# Designing an antibody Fv against ribosomal protein eL31

The target is large ribosomal subunit protein eL31 from Aeropyrum pernix.

Target sequence: MPSEGTWVYVVNLRRVYWGRRTRRAIRAVRMVREFVRRHTKADEVVIDNELNNYIWSRSREKPPARVKIIVSIREEEPEEGGERIRKAVVRLAGRKLRPGRYKG

Starting Fv, numbered sequentially along each chain: VH: QVQLQQSGPRLVRPSQTLSLTCAISGDSVSSDSAAWSWIRQSPSRGLEWLGRTYYRSDWYNDYAVSVKSRITVNPDTSRNQFTLQLNSVTPEDTALYYCARHDYDSWGYYFDYWGQGTLVTVSS VL: QSALTQPASVSGSPGQSITISCTGTSSDVGGWNYVSWYQQHPDKAPKVLLYEVSNRPSGVSSRFSGSKSGNTASLTISGLQAEDQADYHCSSYTYDSTYVFGGGTKLTVL

Backbone model:
């Protein structure tokens, strides 16, 4: 995984429908966070309001089955010092963006 | 091409409510790949983003902390426009008010289309 | 006070390069990669020059370039021309899903 950059992914969220109905949207957001962590090796994942609102839009029991996301990766030094951390910021992608690597 | 058309200048007295309208052509206010913002400009503070409305299976808003208690941004899908309502105005709200589009369709989260601006003066 | 800090003015001669800085915090310029720059001529609405720090929309001259280091973004205008005389604004998305702007920079072409 390159150190910094921007990627567009489609995340399959159908598995959340296999669990408890009342926790599906919460689990969908968690699935997105874990997907990003796995695919980008990010230490921290920040989910934008528009993406969160989209996942919750119908109800906590009916999250979308798939979601297209934009992931921007940056490496930061913490304020107290220490090792650089790899931070991913995640936004809802527009319908016309194709999955793949984009520049940062 | 997308165009944003605003009403003409306004004079508003302190404590009243400011209402502005931005008409959209070439796009839909309910587009799920856009967001619709109000931004104002004054000599002392420069450009200041105030808030937005957007449709993502339902309508949502985000507002700047500085105006959050006084602002409402609403869509009007029947007229393909969106409005700003700013309550309890003071002379510090005097500014040139812009509406603008934030497009998600291609690449980039920036304001790609701006209205012409509406001068608002808050004075006794 | 504006949320992002820009110099109030800069100047340069035709043909030179100039750089305008935009300093924020770790929760805006440093946190997101969504820094944009806008050019504004007198009595006109702002026009986007750069988005995502360094990307140019179609129709924007390659003389405009951008970069970011830490909490500071920079706009560089090379080959300065008379029509570049304008106000320049930076903006950034924030972790609170809001936008902030710099105070603006007046560029004078000498």
């Amino acid at each position: 995984m390159p150190s910094e950059g921007t990627w567009v992914y489609v995340v399959n969220l159908r598995r959340v429908y296999w669990g408890r109905r009342t926790r599906r949207a919460i689990r969908a957001v968690r699935m997105v966070r874990e997907f990003v962590r796995r695919h980008t090796k990010a230490d921290e994942v920040v989910i934008d309001n528009e993406l969160n609102n989209y996942i919750w839009s119908r109800s906590r029991e009916k999250p979308p089955a798939r979601v297209k996301i934009i992931v921007s990766i940056r490496e930061e030094e913490p304020e107290e010092g220490g090792e650089r951390i790899r931070k991913a910021v995640v936004r809802l992608a527009g319908r016309k963006l194709r999955p793949g690597r984009y520049k940062g | 091409q997308v165009q944003l058309q605003q009403s003409g200048p306004r004079l508003v007295r302190p404590s009243q409510t400011l209402s502005l309208t931005c008409a959209i052509s070439g796009d839909s206010v309910s587009s799920d790949s856009a967001a619709w913002s109000w931004i104002r400009q004054s000599p002392s503070r420069g450009l200041e983003w105030l808030g937005r409305t957007y449709y993502r299976s339902d309508w949502y808003n985000d507002y700047a902390v500085s105006v959050k208690s006084r602002i409402t941004v609403n869509p009007d899908t029947s007229r393909n426009q969106f409005t700003l309502q700013l309550n309890s105005v003071t002379p510090e709200d005097t500014a040139l008010y812009y509406c603008a589009r934030h497009d998600y369709d291609s690449w980039g989260y920036y304001f790609d289309y701006w209205g012409q601006g509406t001068l608002v003066t808050v004075s006794s | 006070q504006s949320a992002l800090t820009q110099p109030a003015s800069v100047s340069g001669s035709p043909g030179q390069s100039i750089t305008i800085s935009c300093t924020g915090t770790s929760s805006d310029v440093g946190g997101w990669n969504y820094v944009s720059w806008y050019q504004q001529h007198p009595d006109k609405a702002p026009k986007v020059l750069l988005y995502e720090v360094s990307n140019r929309p179609s129709g924007v001259s390659s003389r405009f370039s951008g970069s970011k280091s830490g909490n500071t973004a920079s706009l560089t205008i090379s080959g300065l021309q008379a029509e570049d005389q304008a106000d320049y604004h930076c903006s950034s998305y924030t972790y609170d899903s809001t936008y902030v702007f710099g105070g603006g920079t007046k560029l004078t072409v000498l």

Every structure and binding outcome here comes from computation rather than experiment.

## Candidate 1

Problem: What happens when the starting design takes heavy S33D in CDR-H1, heavy W107F in CDR-H3 and light N55D in CDR-L2?

Solution: The set is predicted to be neutral, so the starting design remains the current lead. Two marginal contacts become firmer: heavy D33 hydrogen-bonds to the backbone of target R95, and light D55 forms a salt bridge with target K103. Heavy F107 covers the same patch as tryptophan did. Heavy R56 loses its salt bridge to target E50, which may offset the gains.

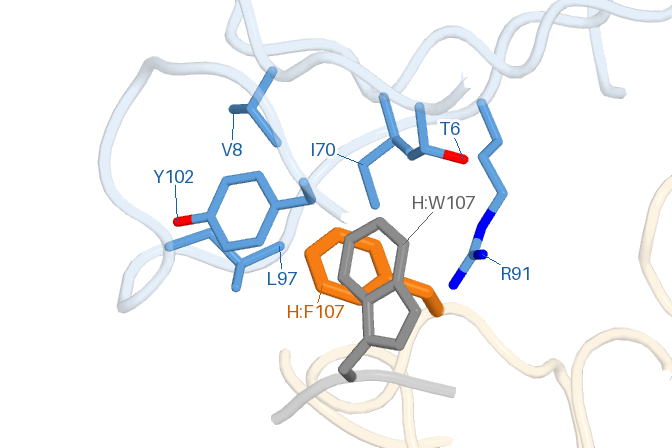
Heavy W107F near target T6, I70, L97 and Y102, with the old binder laid onto the new pose, the old side chain gray, the new one orange and target residues blue. Only one of the repeated predictions is pictured each time, with dashes for its possible hydrogen bonds; the text counts only contacts that most of the models share.

## Candidate 2

Problem: How does the design fare with heavy R52N and Y60R in CDR-H2, plus light G30N in CDR-L1?

Solution: It ranks far lower and is discarded. No reliable pose emerges, so only the old contacts offer clues. Heavy R52 pairs with target E50 in the current lead, and heavy Y60 rests against target N53. Removing both a complementary charge and an aromatic ring may loosen the hold on this helix, though the light change could contribute.

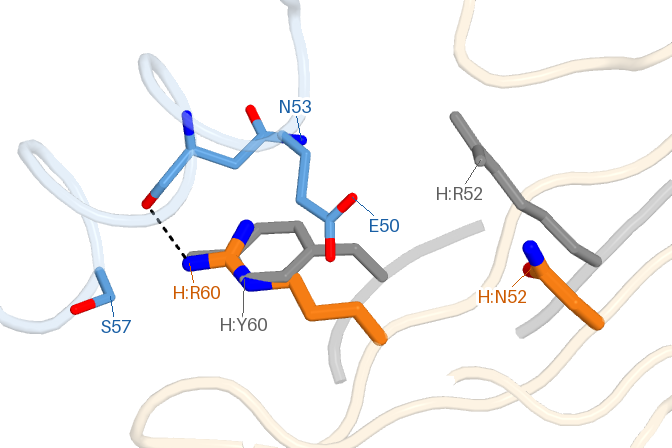
Heavy Y60R and R52N beside target E50, N53 and S57.

## Candidate 3

Problem: What follows from heavy S106Y and W107F in CDR-H3, together with light Y99W in CDR-L3?

Solution: This combination is computed to be favorable and becomes the current lead. Heavy Y106 grazes target R91, K96 and L97, where serine has no lasting contact. Heavy F107 keeps most of the tryptophan's packing but loses target V8, and light position 99 still makes no steady contact. These small differences do not clearly explain the gain.

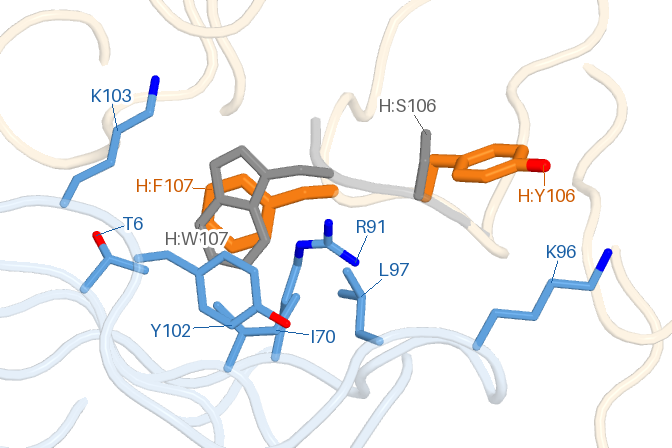
Heavy W107F and S106Y among target T6, R91, K96, L97 and Y102.

## Candidate 4

Problem: What is the effect of the reversal heavy Y106S, paired with light G31S in CDR-L1?

Solution: The pair is expected to hurt slightly and is not kept. Light S31 hydrogen-bonds to and lies against target R74, which glycine only brushes. However, heavy position 106 gives up its faint contacts, and the salt bridge from heavy R56 to target E50 disappears. Those losses may narrowly outweigh the new bond.

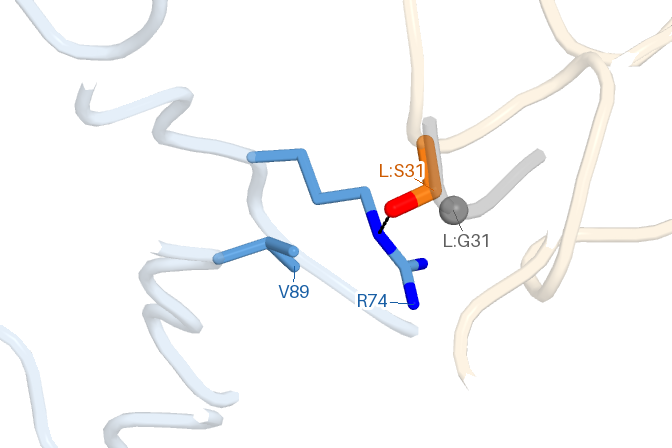
Light G31S beside target R74 and V89.

## Candidate 5

Problem: Where does a candidate with heavy Y54H, Y60T, Y104V and F107Y, spanning CDR-H2 and CDR-H3, rank?

Solution: It ranks about level with the current lead, which stays. The smaller residues at heavy 54, 60 and 104 lose the tyrosines' packing on target E50, N53, S57 and L92, and heavy Y107 leaves its patch. The pose shifts, however, and new hydrogen bonds may compensate: heavy H54 reaches target E50, and the backbones of heavy V104 and D105 reach target R91.

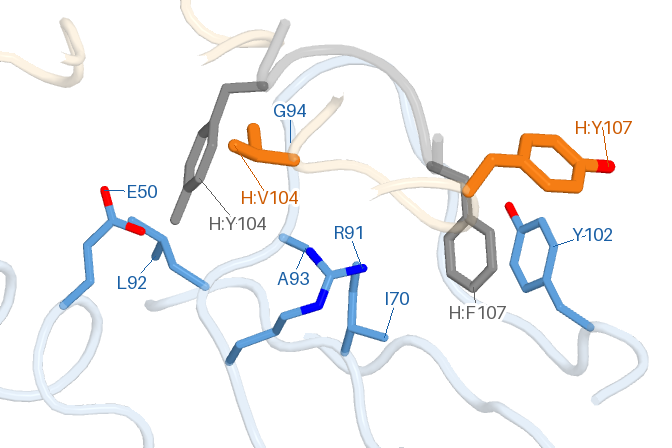
Heavy Y104V and F107Y with target E50, R91, L92 and Y102.

## Candidate 6

Problem: What if heavy Y106S accompanies light N33D, S36L, E52Y and D96S, spread over all three light CDRs?

Solution: The changes are predicted to be beneficial, and all carry forward. Two previously idle positions now engage. Light D33 forms a salt bridge with target R74, while light Y52 hydrogen-bonds to target T6 and S72 and packs against target T6 and K103. An acid suits the arginine, and tyrosine offers both a hydroxyl for small polar residues and a ring for lysine's long chain. These two are plausible contributors, though neither is tested alone.

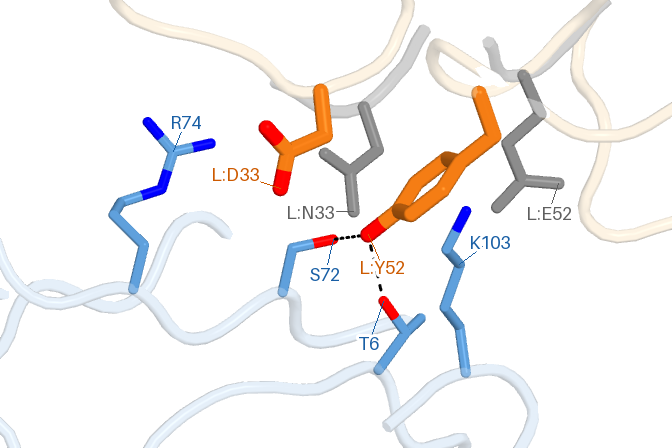
Light E52Y and N33D with target T6, S72, R74 and K103.

## Candidate 7

Problem: How do heavy Y109W in CDR-H3 and light W32Y and L36T in CDR-L1 affect the design?

Solution: They are predicted to be harmless but bring no gain, so the current lead stands. Heavy W109 still lies against target R91 but lacks tyrosine's hydrogen bond to target E50. Light Y32 keeps target V89, loses target D48 and adds a backbone bond to target R74. Light position 36 has no steady contact either way. The trades appear to balance.

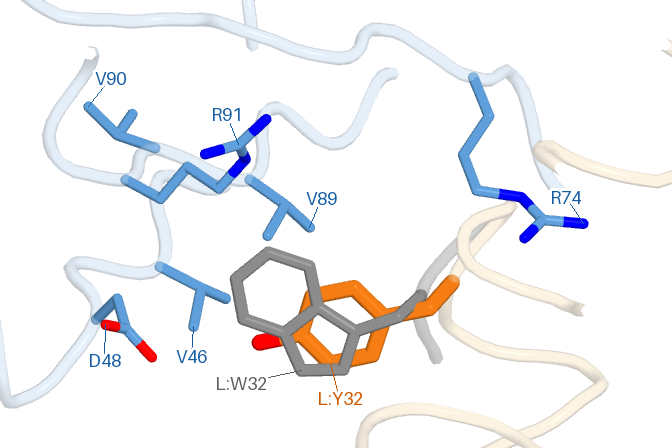
Light W32Y near target D48, R74, V89 and R91.

## Candidate 8

Problem: What comes of heavy D58K in CDR-H2 together with heavy F107W?

Solution: The candidate ranks higher and takes over as the current lead. Heavy K58 packs against target S57, which the shorter aspartate hardly reaches. Heavy W107 retains contact with target T6, R91 and Y102 and extends to target L97 and K103. Its larger ring system probably covers this patch more fully, although the two changes cannot be separated here.

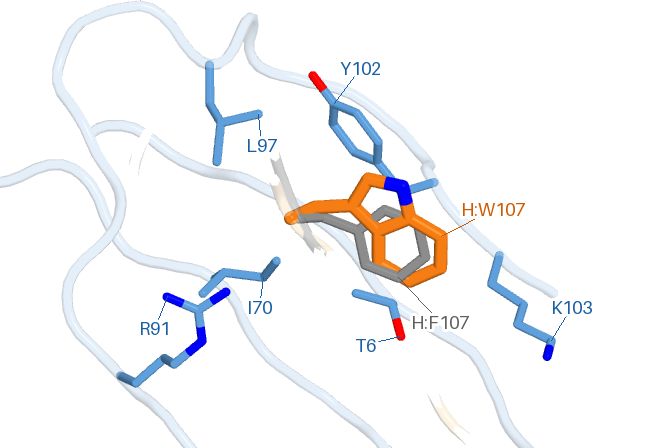
Heavy F107W among target T6, R91, L97, Y102 and K103.

## Candidate 9

Problem: How does heavy R56Y in CDR-H2 fare alongside heavy W107F and light L36T?

Solution: The set is computed to be unfavorable and is dropped. Heavy Y56 preserves arginine's packing on target Y54 and L92 and adds contacts with target R95 and A93. Heavy F107, though, lets go of target T6, R91 and L97, and heavy Y54 comes off target E50. The additions apparently cannot cover these losses.

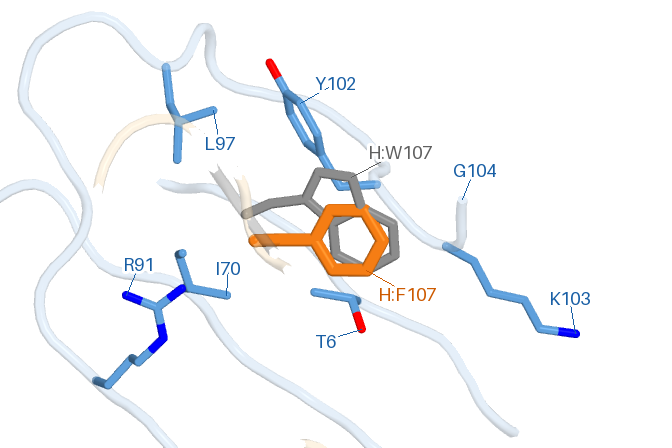
Heavy W107F beside target T6, L97, Y102 and K103.

## Candidate 10

Problem: What if heavy W107F and light L36T come with heavy H102Y in CDR-H3?

Solution: This candidate ranks lower, leaving the current lead in place. Heavy Y102 makes a hydrogen bond to target E50 that histidine does not. Meanwhile, heavy F107 holds only target T6 and Y102, and light N55 loses its bond to target K103. Reduced coverage of that patch may again be the cost.

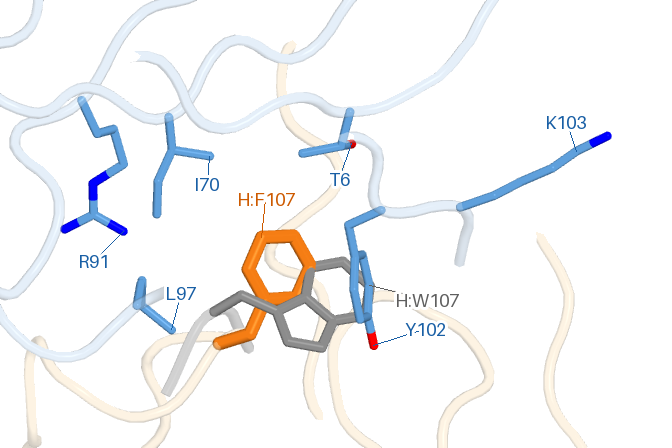
Heavy W107F with target T6, R91, L97 and Y102.

## Candidate 11

Problem: What results from light Y34F in CDR-L1, combined with heavy W107F and light L36T?

Solution: The combination is predicted to be strongly deleterious and is set aside. Light F34 still rests on target R91, but without the hydroxyl it loses the hydrogen bond. Heavy F107 also loses its backbone bond to that arginine, and trades target L97 and K103 for I70. Weakening the hold on target R91 from both chains may explain the large drop.

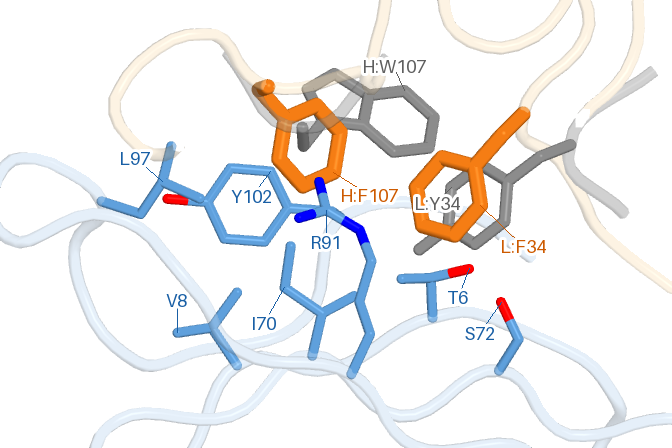
Heavy W107F and light Y34F near target T6, I70, S72, R91 and Y102.

## Candidate 12

Problem: How does the ranking respond to heavy R101K in CDR-H3 with light L36T?

Solution: It stays about the same, and neither change is adopted. Neither position contacts the target consistently, before or after. Since light L36T appears tolerated here and in candidate 7, suspicion for the preceding three declines falls more on their other shared change, heavy W107F.

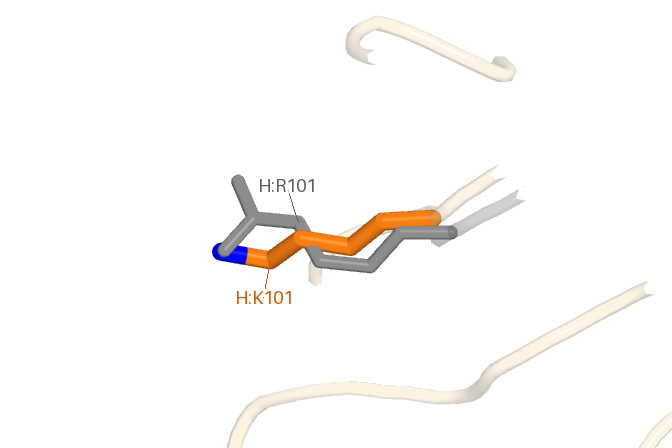
Heavy R101K, with no target residue near enough to draw.

## Candidate 13

Problem: What does light S26K in CDR-L1 do in company with heavy W107F and light L36T?

Solution: Together they are expected to hurt greatly, so the current lead holds. Neither changed light residue engages the target. Heavy F107 keeps target R91 and Y102 but loses target T6, L97 and K103, and light N55 no longer bonds to target K103. That fits the direction of the result without explaining its size.

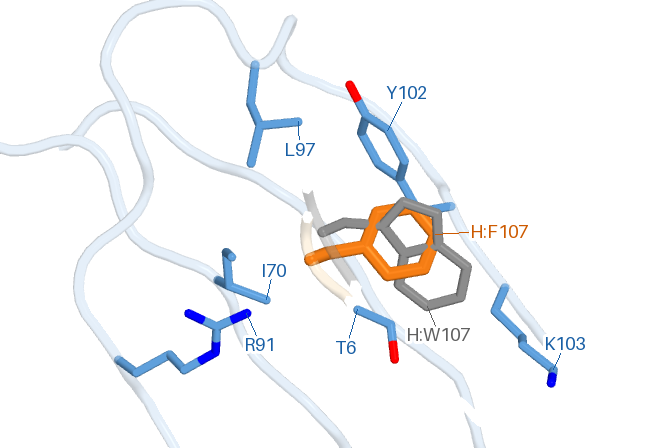
Heavy W107F among target T6, R91, L97, Y102 and K103.

## Candidate 14

Problem: Where do heavy S31E in CDR-H1 and heavy Y109W leave the design?

Solution: The pair is predicted to be slightly helpful and joins the current lead. Heavy E31 has no steady contact, although nearby heavy S33 gains a hydrogen bond to the backbone of target R95. Heavy W109 lies against target R91 as tyrosine does. A broader ring may suit arginine's flat end, but the same change is part of neutral candidate 7, so the credit is uncertain.

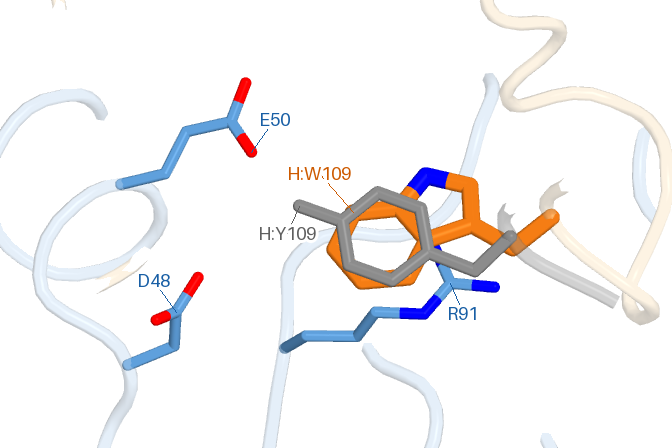
Heavy Y109W beside target D48, E50 and R91.

## Candidate 15

Problem: What happens with heavy W107A and, in CDR-L1, light G31M?

Solution: These changes are computed to be unfavorable and are left out. Heavy A107 touches only target Y102, giving up target L97, K103 and the bond to R91. Light M31 simply repeats glycine's backbone bond to target R74. The missing ring is the likelier cause, since a methyl group cannot span the same surface.

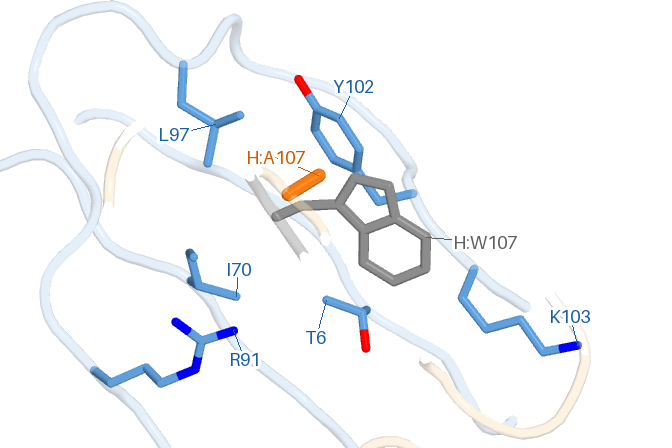
Heavy W107A near target R91, L97, Y102 and K103.

## Candidate 16

Problem: How does the design respond to light G30Q, G31V and W32Y, adjacent changes in CDR-L1?

Solution: It ranks lower, and the current lead is retained. Light Q30 gains contacts with target V89 and R91, but light V31 loses the backbone bond to target R74. Light Y32 lies against that arginine, abandoning the tryptophan's contacts with target D48, V89 and R91. Replacing two flexible glycines while shrinking the ring may rearrange the loop unfavorably.

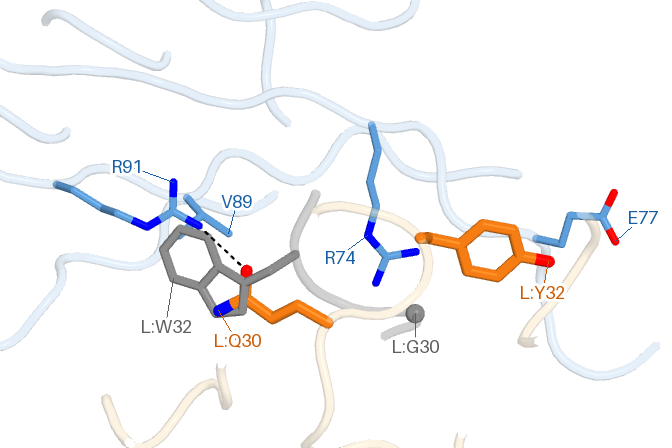
Light W32Y and G30Q near target R74, V89 and R91, with the old binder laid onto the new pose.

## The resulting design

Candidate 14 is the best overall: VH: QVQLQQSGPRLVRPSQTLSLTCAISGDSVSEDSAAWSWIRQSPSRGLEWLGRTYYRSKWYNDYAVSVKSRITVNPDTSRNQFTLQLNSVTPEDTALYYCARHDYDSWGWYFDYWGQGTLVTVSS VL: QSALTQPASVSGSPGQSITISCTGTSSDVGGWDYVLWYQQHPDKAPKVLLYYVSNRPSGVSSRFSGSKSGNTASLTISGLQAEDQADYHCSSYTYSSTWVFGGGTKLTVL

It carries heavy S31E, D58K and Y109W, and light N33D, S36L, E52Y, D96S and Y99W. It ranks far higher than the start, with moderate confidence in its predicted interface.

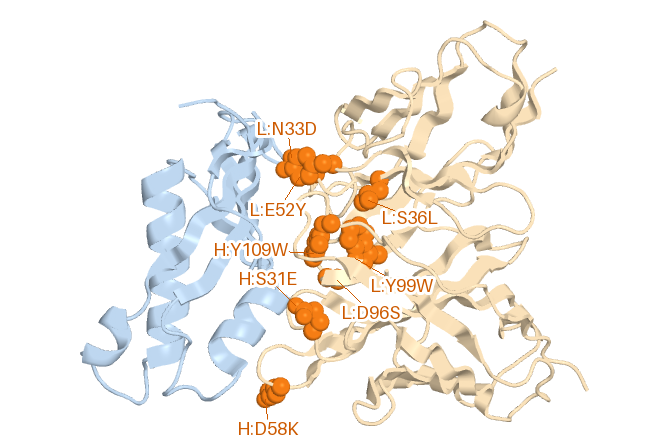
The final complex, with the target pale blue, the binder pale orange and side chains that differ from the start as orange spheres.

## What this target wants from a binder

The predictions favor aromatic side chains across the target's strands. Tryptophan at heavy 107 covers target L97, Y102 and K103, while heavy W109, light W32 and light Y34 surround target R91. Tyrosines at light 34, 52 and 93 combine packing with hydrogen bonds to target R91, T6 and D48, respectively.

Acids at heavy 32 and light 33 complement target R95 and R74. Tyrosines at heavy 54, 60 and 104 cover the target helix from E50 to S57, although a shifted pose tolerates smaller residues.

The predictions argue against shrinking heavy 107 in the later designs, even though phenylalanine is tolerated early. They also disfavor the combinations that remove the light Y34 hydroxyl, replace heavy R52 and Y60 together, or rewrite light 30 to 32. Because every candidate bundles changes, these preferences remain inferences, but an added hydrogen bond often fails to raise the ranking when established contacts are lost with it.